A protein surface built largely from β-strands poses a mixed chemical problem. Nonpolar patches can be covered to exclude water, but any backbone carbonyl or amide buried along the way needs a new hydrogen-bond partner. The site studied here, on a GRAM domain-containing protein from Eubacteriales, combined such strands with loops and a little helix, and placed aromatic side chains among charged ones. The binder was a 125-residue nanobody. All structures and binding effects were computed, and none was measured.

Target sequence: MKKNLFIVSFCYHGLLGGDIIADDNAITYKTGKLTIPANLRNLEMKYTDIAGITEDRALFLPAVTIHMRSGESYKFVVFFARKRFCELLRSHGVM

Starting nanobody: QVQLQESGGGLVQAGGSLRLSCAASGRTFSSLNMGWFRQAPGKEREFVATIISFNGRTYYTDSVKGRFTISRDNAKNTVYLQMNSLKPDDTAVYYCAANDGGVFSYKDQEGYDYWGQGTQVTVSS

Co-folded model of the target and the binder:
Amino acid sequence: MKKNLFIVSFCYHGLLGGDIIADDNAITYKTGKLTIPANLRNLEMKYTDIAGITEDRALFLPAVTIHMRSGESYKFVVFFARKRFCELLRSHGVM
Amino acid sequence: QVQLQESGGGLVQAGGSLRLSCAASGRTFSSLNMGWFRQAPGKEREFVATIISFNGRTYYTDSVKGRFTISRDNAKNTVYLQMNSLKPDDTAVYYCAANDGGVFSYKDQEGYDYWGQGTQVTVSS
Repeated sequence: MKKNLFIVSFCYHGLLGGDIIADDNAITYKTGKLTIPANLRNLEMKYTDIAGITEDRALFLPAVTIHMRSGESYKFVVFFARKRFCELLRSHGVM
Repeated sequence: QVQLQESGGGLVQAGGSLRLSCAASGRTFSSLNMGWFRQAPGKEREFVATIISFNGRTYYTDSVKGRFTISRDNAKNTVYLQMNSLKPDDTAVYYCAANDGGVFSYKDQEGYDYWGQGTQVTVSS
């Protein structure tokens, strides 16, 4: 299992399966779905552009909302590893 | 379910001021992202201002920066739009809008889940 890869669903008019990949500078959501705008199919969120996060739930599923400094926010169901995902974000100064 | 009710519209002379109010009922008001949009006759509805629930930051369309101020009063479940130095080009129906979490794109109508019925603002020269 890649320690920097997270299986997620993007909350965008329903749940859109994909992955978040973390590197030294950003997390990036990627999906193969063609039914959403192209800019959201490969969504880069640089740590320096993130104002904070909110932990939440969608029914029984653990979720995280990423609040951008620009005013946008993006909500992801994070399957299985939400605690590790949030800890990774905190290690990059997000919170 | 959230219900939004605007008030405070009317007729005002150019250079004047008006304060719009939007009362919210239903869900917890303090968690709502709140915005104002406007629509002039024959034009598309356009973004005016937003206030973000997470951190209280405000954003404005360029044509109103420095003249309009969005604010919220969580105790009264109300968002306000203070409009100063009004111009005839500000004439429009003003709509209150709310987003209750999930995906939020504050400039786009699709980023808001709930809408008021609108209040008319008319600025005469």

Numbering runs sequentially along each chain and follows no antibody scheme. At the start, the nanobody reached the target through two loops, with F54, R57 and Y59 in CDR2 and V103, F104 and Y106 in CDR3. Each trial made substitutions in the best design so far, called the baseline, and was compared with it.

## Trial 1: F104I

F104I, in CDR3, was predicted to impair binding. The binder's F104 had formed a backbone-to-backbone hydrogen bond with target S73, and the variant could not be placed confidently on the target. Isoleucine has the same backbone groups, so that bond alone did not explain the result; the side chain's shape may have mattered. F104 was kept.

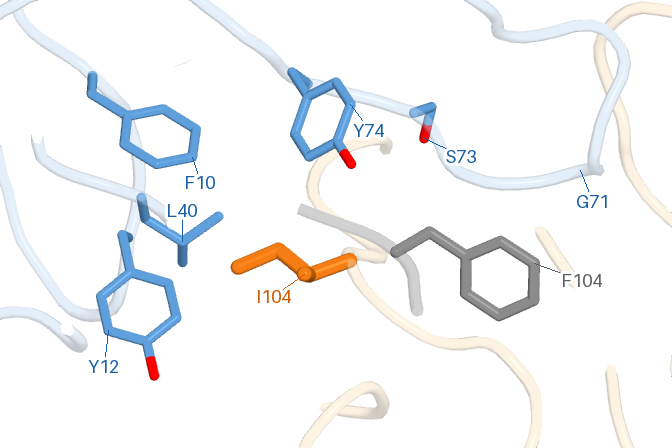
F104I near target S73 and Y74, with the old side chain in gray, the new one in orange and target residues in blue. These views use one predicted model apiece and draw its polar contacts as dashes; the description keeps to bonds found in a majority of the models.

## Trial 2: F54V

The predicted effect of F54V, in CDR2, was negative. The phenyl ring had rested against target A51, G52 and H67, whereas valine gave no reliable binding geometry. Alanine and glycine leave room for a broad ring to approach a strand, and valine was probably too short to cover that surface. The baseline was unchanged.

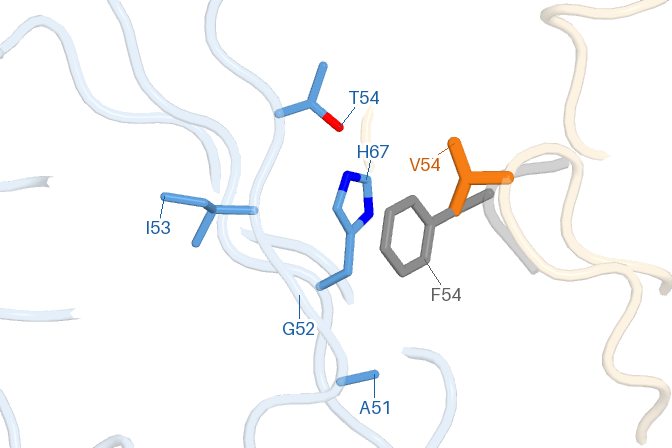
F54V beside target A51, G52 and H67, with the variant laid onto the earlier design's pose.

## Trial 3: Y106F

Y106F, in CDR3, was predicted to be harmless but brought no clear gain. Both rings lay against target G71, suggesting that the hydroxyl contributed little. Y106 stayed.

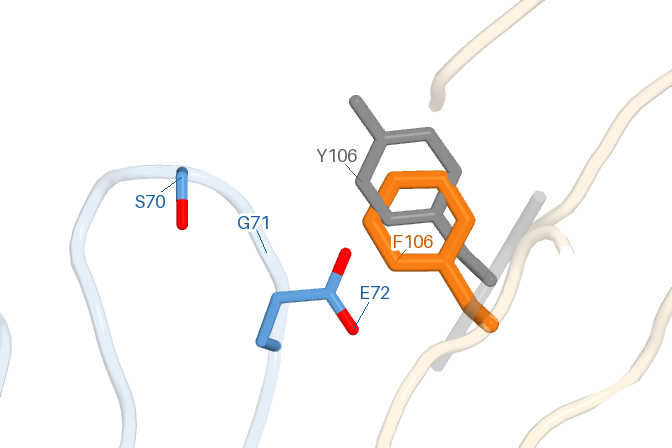
Y106F next to target S70, G71 and E72.

## Trial 4: S105R

S105R, in CDR3, was predicted to improve binding. Serine had only grazed target E72, while arginine lay along it, and binder I52 gained contact with target G71. A long, positively charged side chain plausibly suited the acidic glutamate, although no salt bridge was identified. R105 entered the baseline.

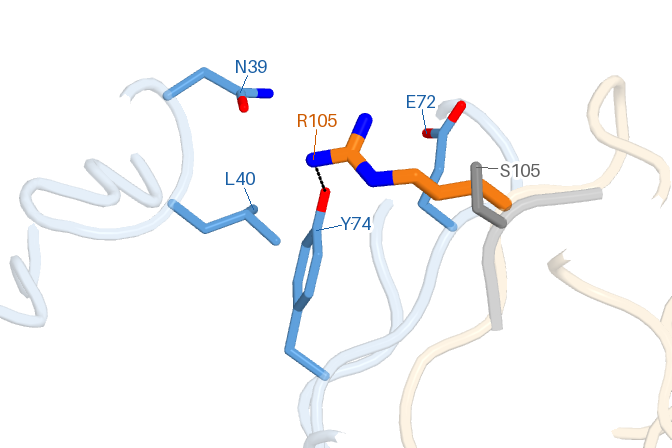
S105R with target N39, L40, E72 and Y74.

## Trial 5: V103S

For V103S, in CDR3, the predicted effect was strongly positive. Valine had touched the rings of target F10, Y12 and Y74. Serine retained the F10 contact and formed hydrogen bonds to the backbone of target C11 and K75. Despite its aromatic surroundings, this spot apparently called for a small hydroxyl that could satisfy main-chain polar groups, which valine's methyls cannot do. S103 was carried forward.

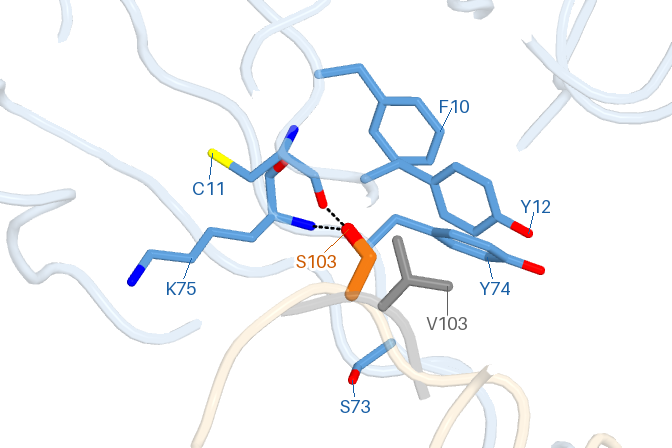
V103S among target F10, C11, Y12, Y74 and K75.

## Trial 6: F104Y and R105K

With F104Y and R105K together in CDR3, the nanobody was less likely to bind, by the model. Tyrosine preserved the backbone hydrogen bond to target S73 and also leaned against that residue, while lysine met target E72 as arginine had. These contacts did not explain the decline, and neither substitution could be blamed alone. Both were dropped.

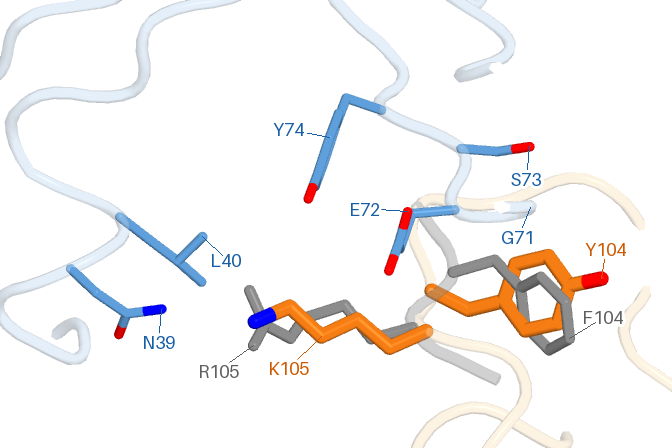
F104Y and R105K near target E72, S73 and Y74.

## Trial 7: F54N and S103I

Combining F54N in CDR2 with S103I in CDR3 was predicted to be very harmful. No trustworthy complex emerged. The pair removed both the ring that had covered target A51, G52 and H67 and the hydroxyl available to the backbone of target C11 and K75, so this trial could not apportion the damage. The baseline stood.

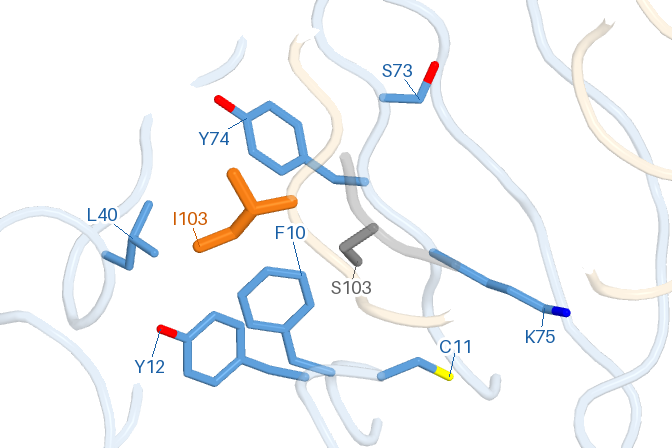
S103I, one substitution of the pair, near target F10, C11 and K75.

## Trial 8: S103I

S103I alone was predicted to impair binding severely. Isoleucine reached target F10, Y12, L40 and Y74, but the hydrogen bonds to target C11 and K75 disappeared. Wider hydrophobic contact apparently could not pay for leaving those backbone groups without serine as a partner. S103 was retained.

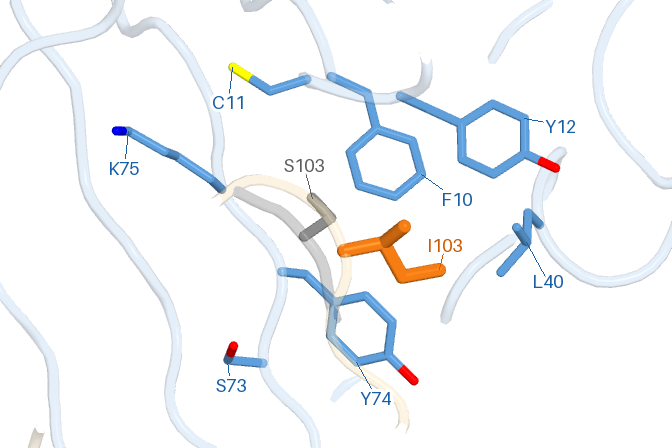
S103I with target F10, C11, Y12, L40, Y74 and K75.

## Trial 9: R57D

The predicted effect of R57D, in CDR2, was neutral. Arginine had hydrogen-bonded to the backbone of target R69 while sitting close to that residue's like charge. Aspartate made no lasting contact, and binder Y59 gained a hydrogen bond to the backbone of target G71. That bond and relief from repulsion may have offset the loss. R57 remained.

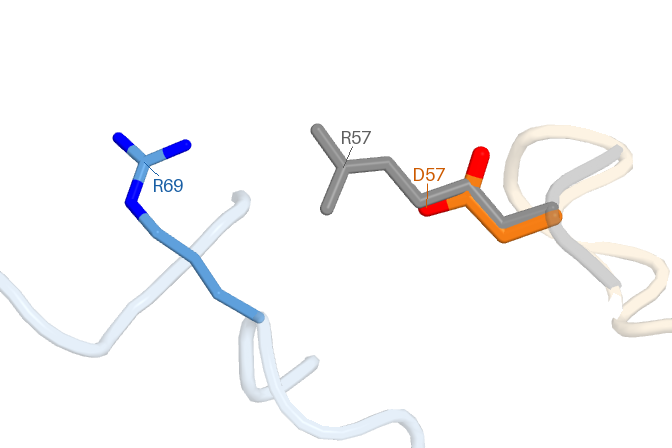
R57D beside target R69.

## Trial 10: Y59S

Y59S, in CDR2, left the nanobody about as likely to bind, by the model. Tyrosine had hydrogen-bonded to the backbone of target R69 and covered target S70 and G71, while serine merely brushed S70. Elsewhere, the backbone of binder G102 gained a hydrogen bond to target S73. The tyrosine's contacts thus seemed replaceable, but the substitution was not adopted.

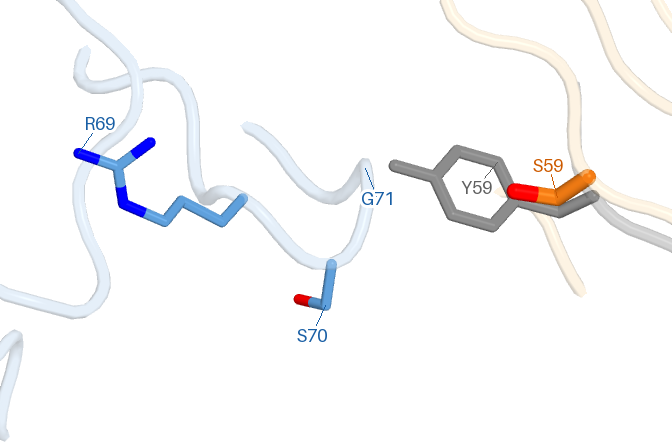
Y59S near target R69, S70 and G71.

## Trial 11: S103E

S103E had a strongly negative predicted effect. Glutamate touched target Y12 but lost serine's contact with target F10 and its bonds to target C11 and K75. The hydrogen bond from binder G102 to target S73 appeared again without rescuing the design. Polarity alone seemed insufficient, perhaps because a carboxylate is larger than a hydroxyl, costly to bury and normally unable to donate a hydrogen bond. Serine stayed.

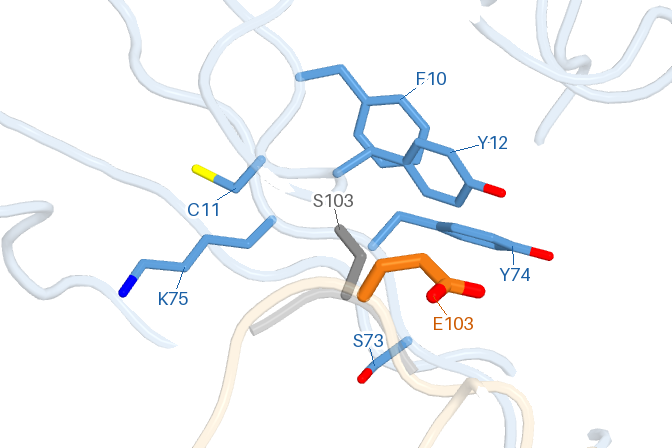
S103E among target F10, C11, Y12 and K75.

## Trial 12: S103L and F104H

The CDR3 pair S103L and F104H made the nanobody far less likely to bind, by the model. Its placement was too uncertain to show what became of the bonds to target C11, S73 and K75. Leucine's bulk and lack of a hydroxyl fitted the earlier losses at binder position 103, but histidine's share was unknown. Neither was kept.

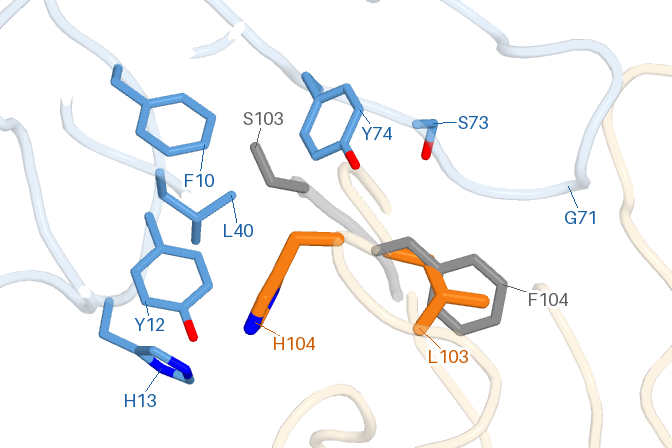
S103L and F104H near target F10, Y12 and S73, with the variant laid onto the earlier design's pose.

## Trial 13: Y59N and G111Y

Y59N in CDR2 and G111Y in CDR3 were together predicted to be helpful. Asparagine exchanged tyrosine's contacts with target R69, S70 and G71 for a hydrogen bond to the S70 backbone. Binder G111 had made no consistent contact, whereas the new tyrosine met target Y12. Binder R57 also gained contact with target S70 and a bond to its backbone, and binder G102 bonded to target S73. Aromatic contact and a closer-fitting CDR2 were both plausible contributors, and the trial did not separate them. Both substitutions joined the baseline.

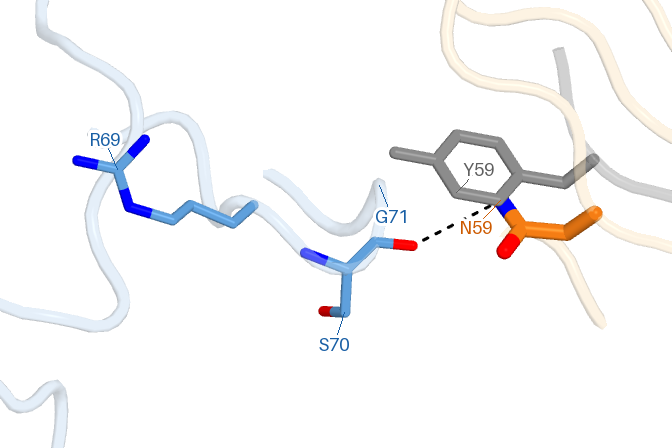
Y59N, one substitution of the pair, beside target R69, S70 and G71.

## Trial 14: F54N

F54N on its own was predicted to be very harmful. In this baseline, binder F54 spanned target A51, G52, T54 and H67, but asparagine reached only H67. As with valine, a smaller side chain seemed unable to replace the ring's broad nonpolar face. F54 was preserved.

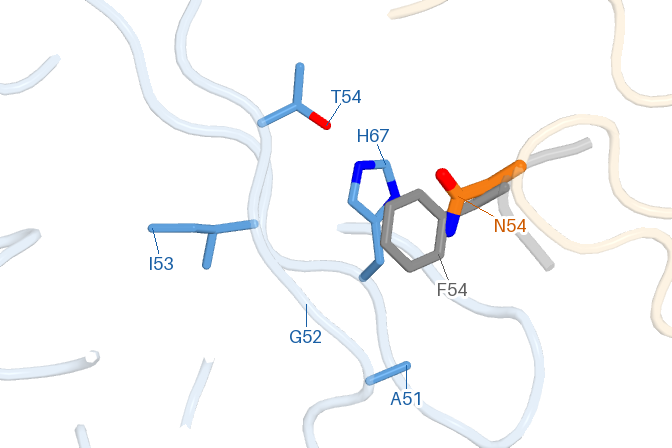
F54N with target A51, G52, T54 and H67.

## Trial 15: S103R

S103R was predicted to impair binding greatly. Where serine had nestled against target F10 and bonded to target C11 and K75, arginine yielded no dependable pose. Arginine can donate hydrogen bonds, so its length and charge were the likelier obstacles. The baseline kept S103.

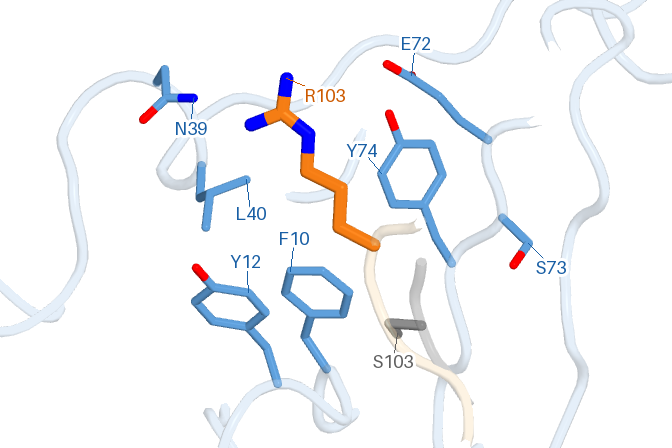
S103R near target F10, Y12, L40 and Y74.

## Trial 16: I52E and R105Y

For I52E in CDR2 with R105Y in CDR3, the predicted effect was strongly negative. Binder I52 had rested on target G71, while glutamate only skimmed target G71 and S73. Binder R105 had by then been touching target L40, E72 and Y74, with a hydrogen bond to Y74; tyrosine touched just G71 and E72. Binder R57 also lost its hold on target R69 and S70, bonding instead to the backbone of target M68. Removing a positive charge and adding a negative one near target E72 may have hurt, but the individual effects were unresolved. The pair was discarded.

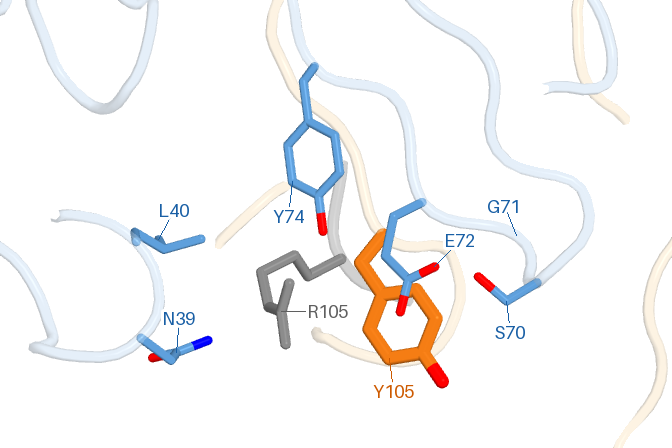
R105Y, one substitution of the pair, with target L40, G71, E72 and Y74.

## Trial 17: N55R and Y106L

N55R in CDR2 and Y106L in CDR3 made the nanobody much less likely to bind, by the model. Arginine turned asparagine's faint contact with target A51 into a hydrogen bond to its backbone. Leucine kept tyrosine's contact with target G71 but not with target E72. Binder I52 also lost target G71, and binder R57 lost target S70. The new bond seemingly could not offset this wider loosening, which either substitution might have caused. Neither was carried forward.

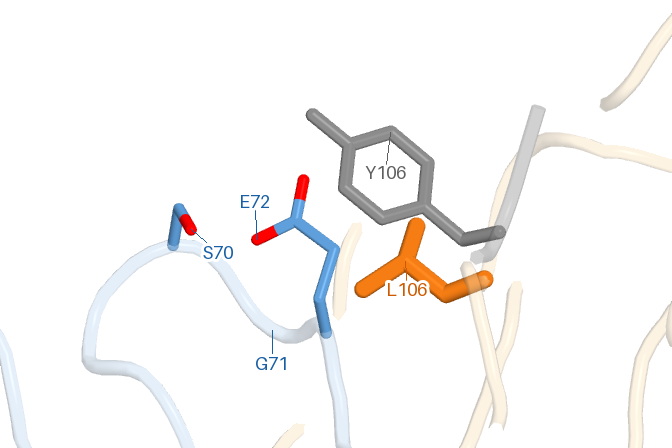
Y106L, one substitution of the pair, next to target S70, G71 and E72.

## Trial 18: G101M

G101M, in CDR3, was predicted to improve binding. Glycine had made no persistent contact, while methionine lay against target Y12 and H13. The backbone of binder E110 gained a hydrogen bond to target H13, although binder N59 lost its bond to target S70. Methionine's flexible, sulfur-containing chain suits aromatic rings and probably extended the interface over this target loop. M101 entered the baseline.

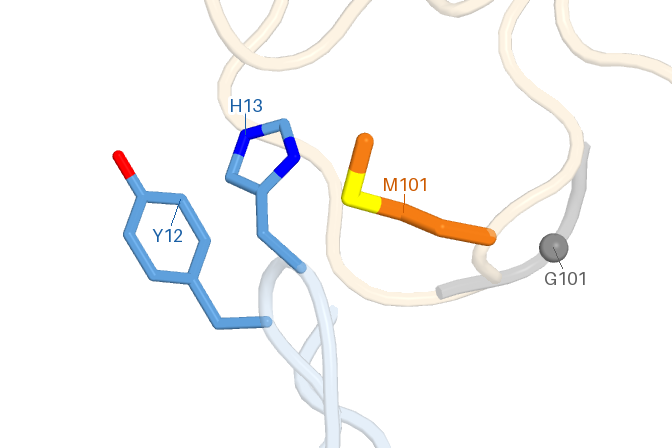
G101M beside target Y12 and H13, with the old binder laid onto the new pose.

## The final design

The best design overall carried Y59N, G101M, V103S, S105R and G111Y. By the model, it was far more likely to bind than the starting nanobody, and its interface was predicted with confidence.

Final nanobody: QVQLQESGGGLVQAGGSLRLSCAASGRTFSSLNMGWFRQAPGKEREFVATIISFNGRTNYTDSVKGRFTISRDNAKNTVYLQMNSLKPDDTAVYYCAANDMGSFRYKDQEYYDYWGQGTQVTVSS

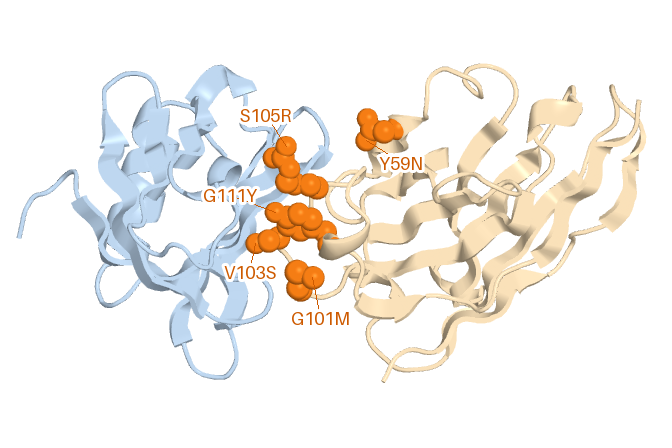
The whole final complex, with the target in pale blue, the binder in pale orange and side chains that differ from the start as orange spheres.

## What the target wanted

The predictions most clearly favored a small hydrogen-bonding side chain at binder position 103, where serine reached the backbone of target C11 and K75, and a broad aromatic ring at binder position 54, over target A51, G52 and H67. They also favored arginine at binder position 105, along target E72 and Y74, and methionine at 101, against target Y12 and H13. Binder Y111 added contact with target Y12, although its predicted benefit was seen only together with N59.

Binder F104, whose backbone paired with target S73, was best left as phenylalanine among the variants tried. Near target G71, binder I52 supplied nonpolar contact, and either tyrosine or phenylalanine served at binder position 106. Binder positions 57 and 59 appeared more tolerant.

The predictions argued against hydrophobic, bulky or charged residues at binder position 103, smaller residues at 54 and isoleucine at 104. They also disfavored the pairs F104Y with R105K, I52E with R105Y and N55R with Y106L, without singling out either member.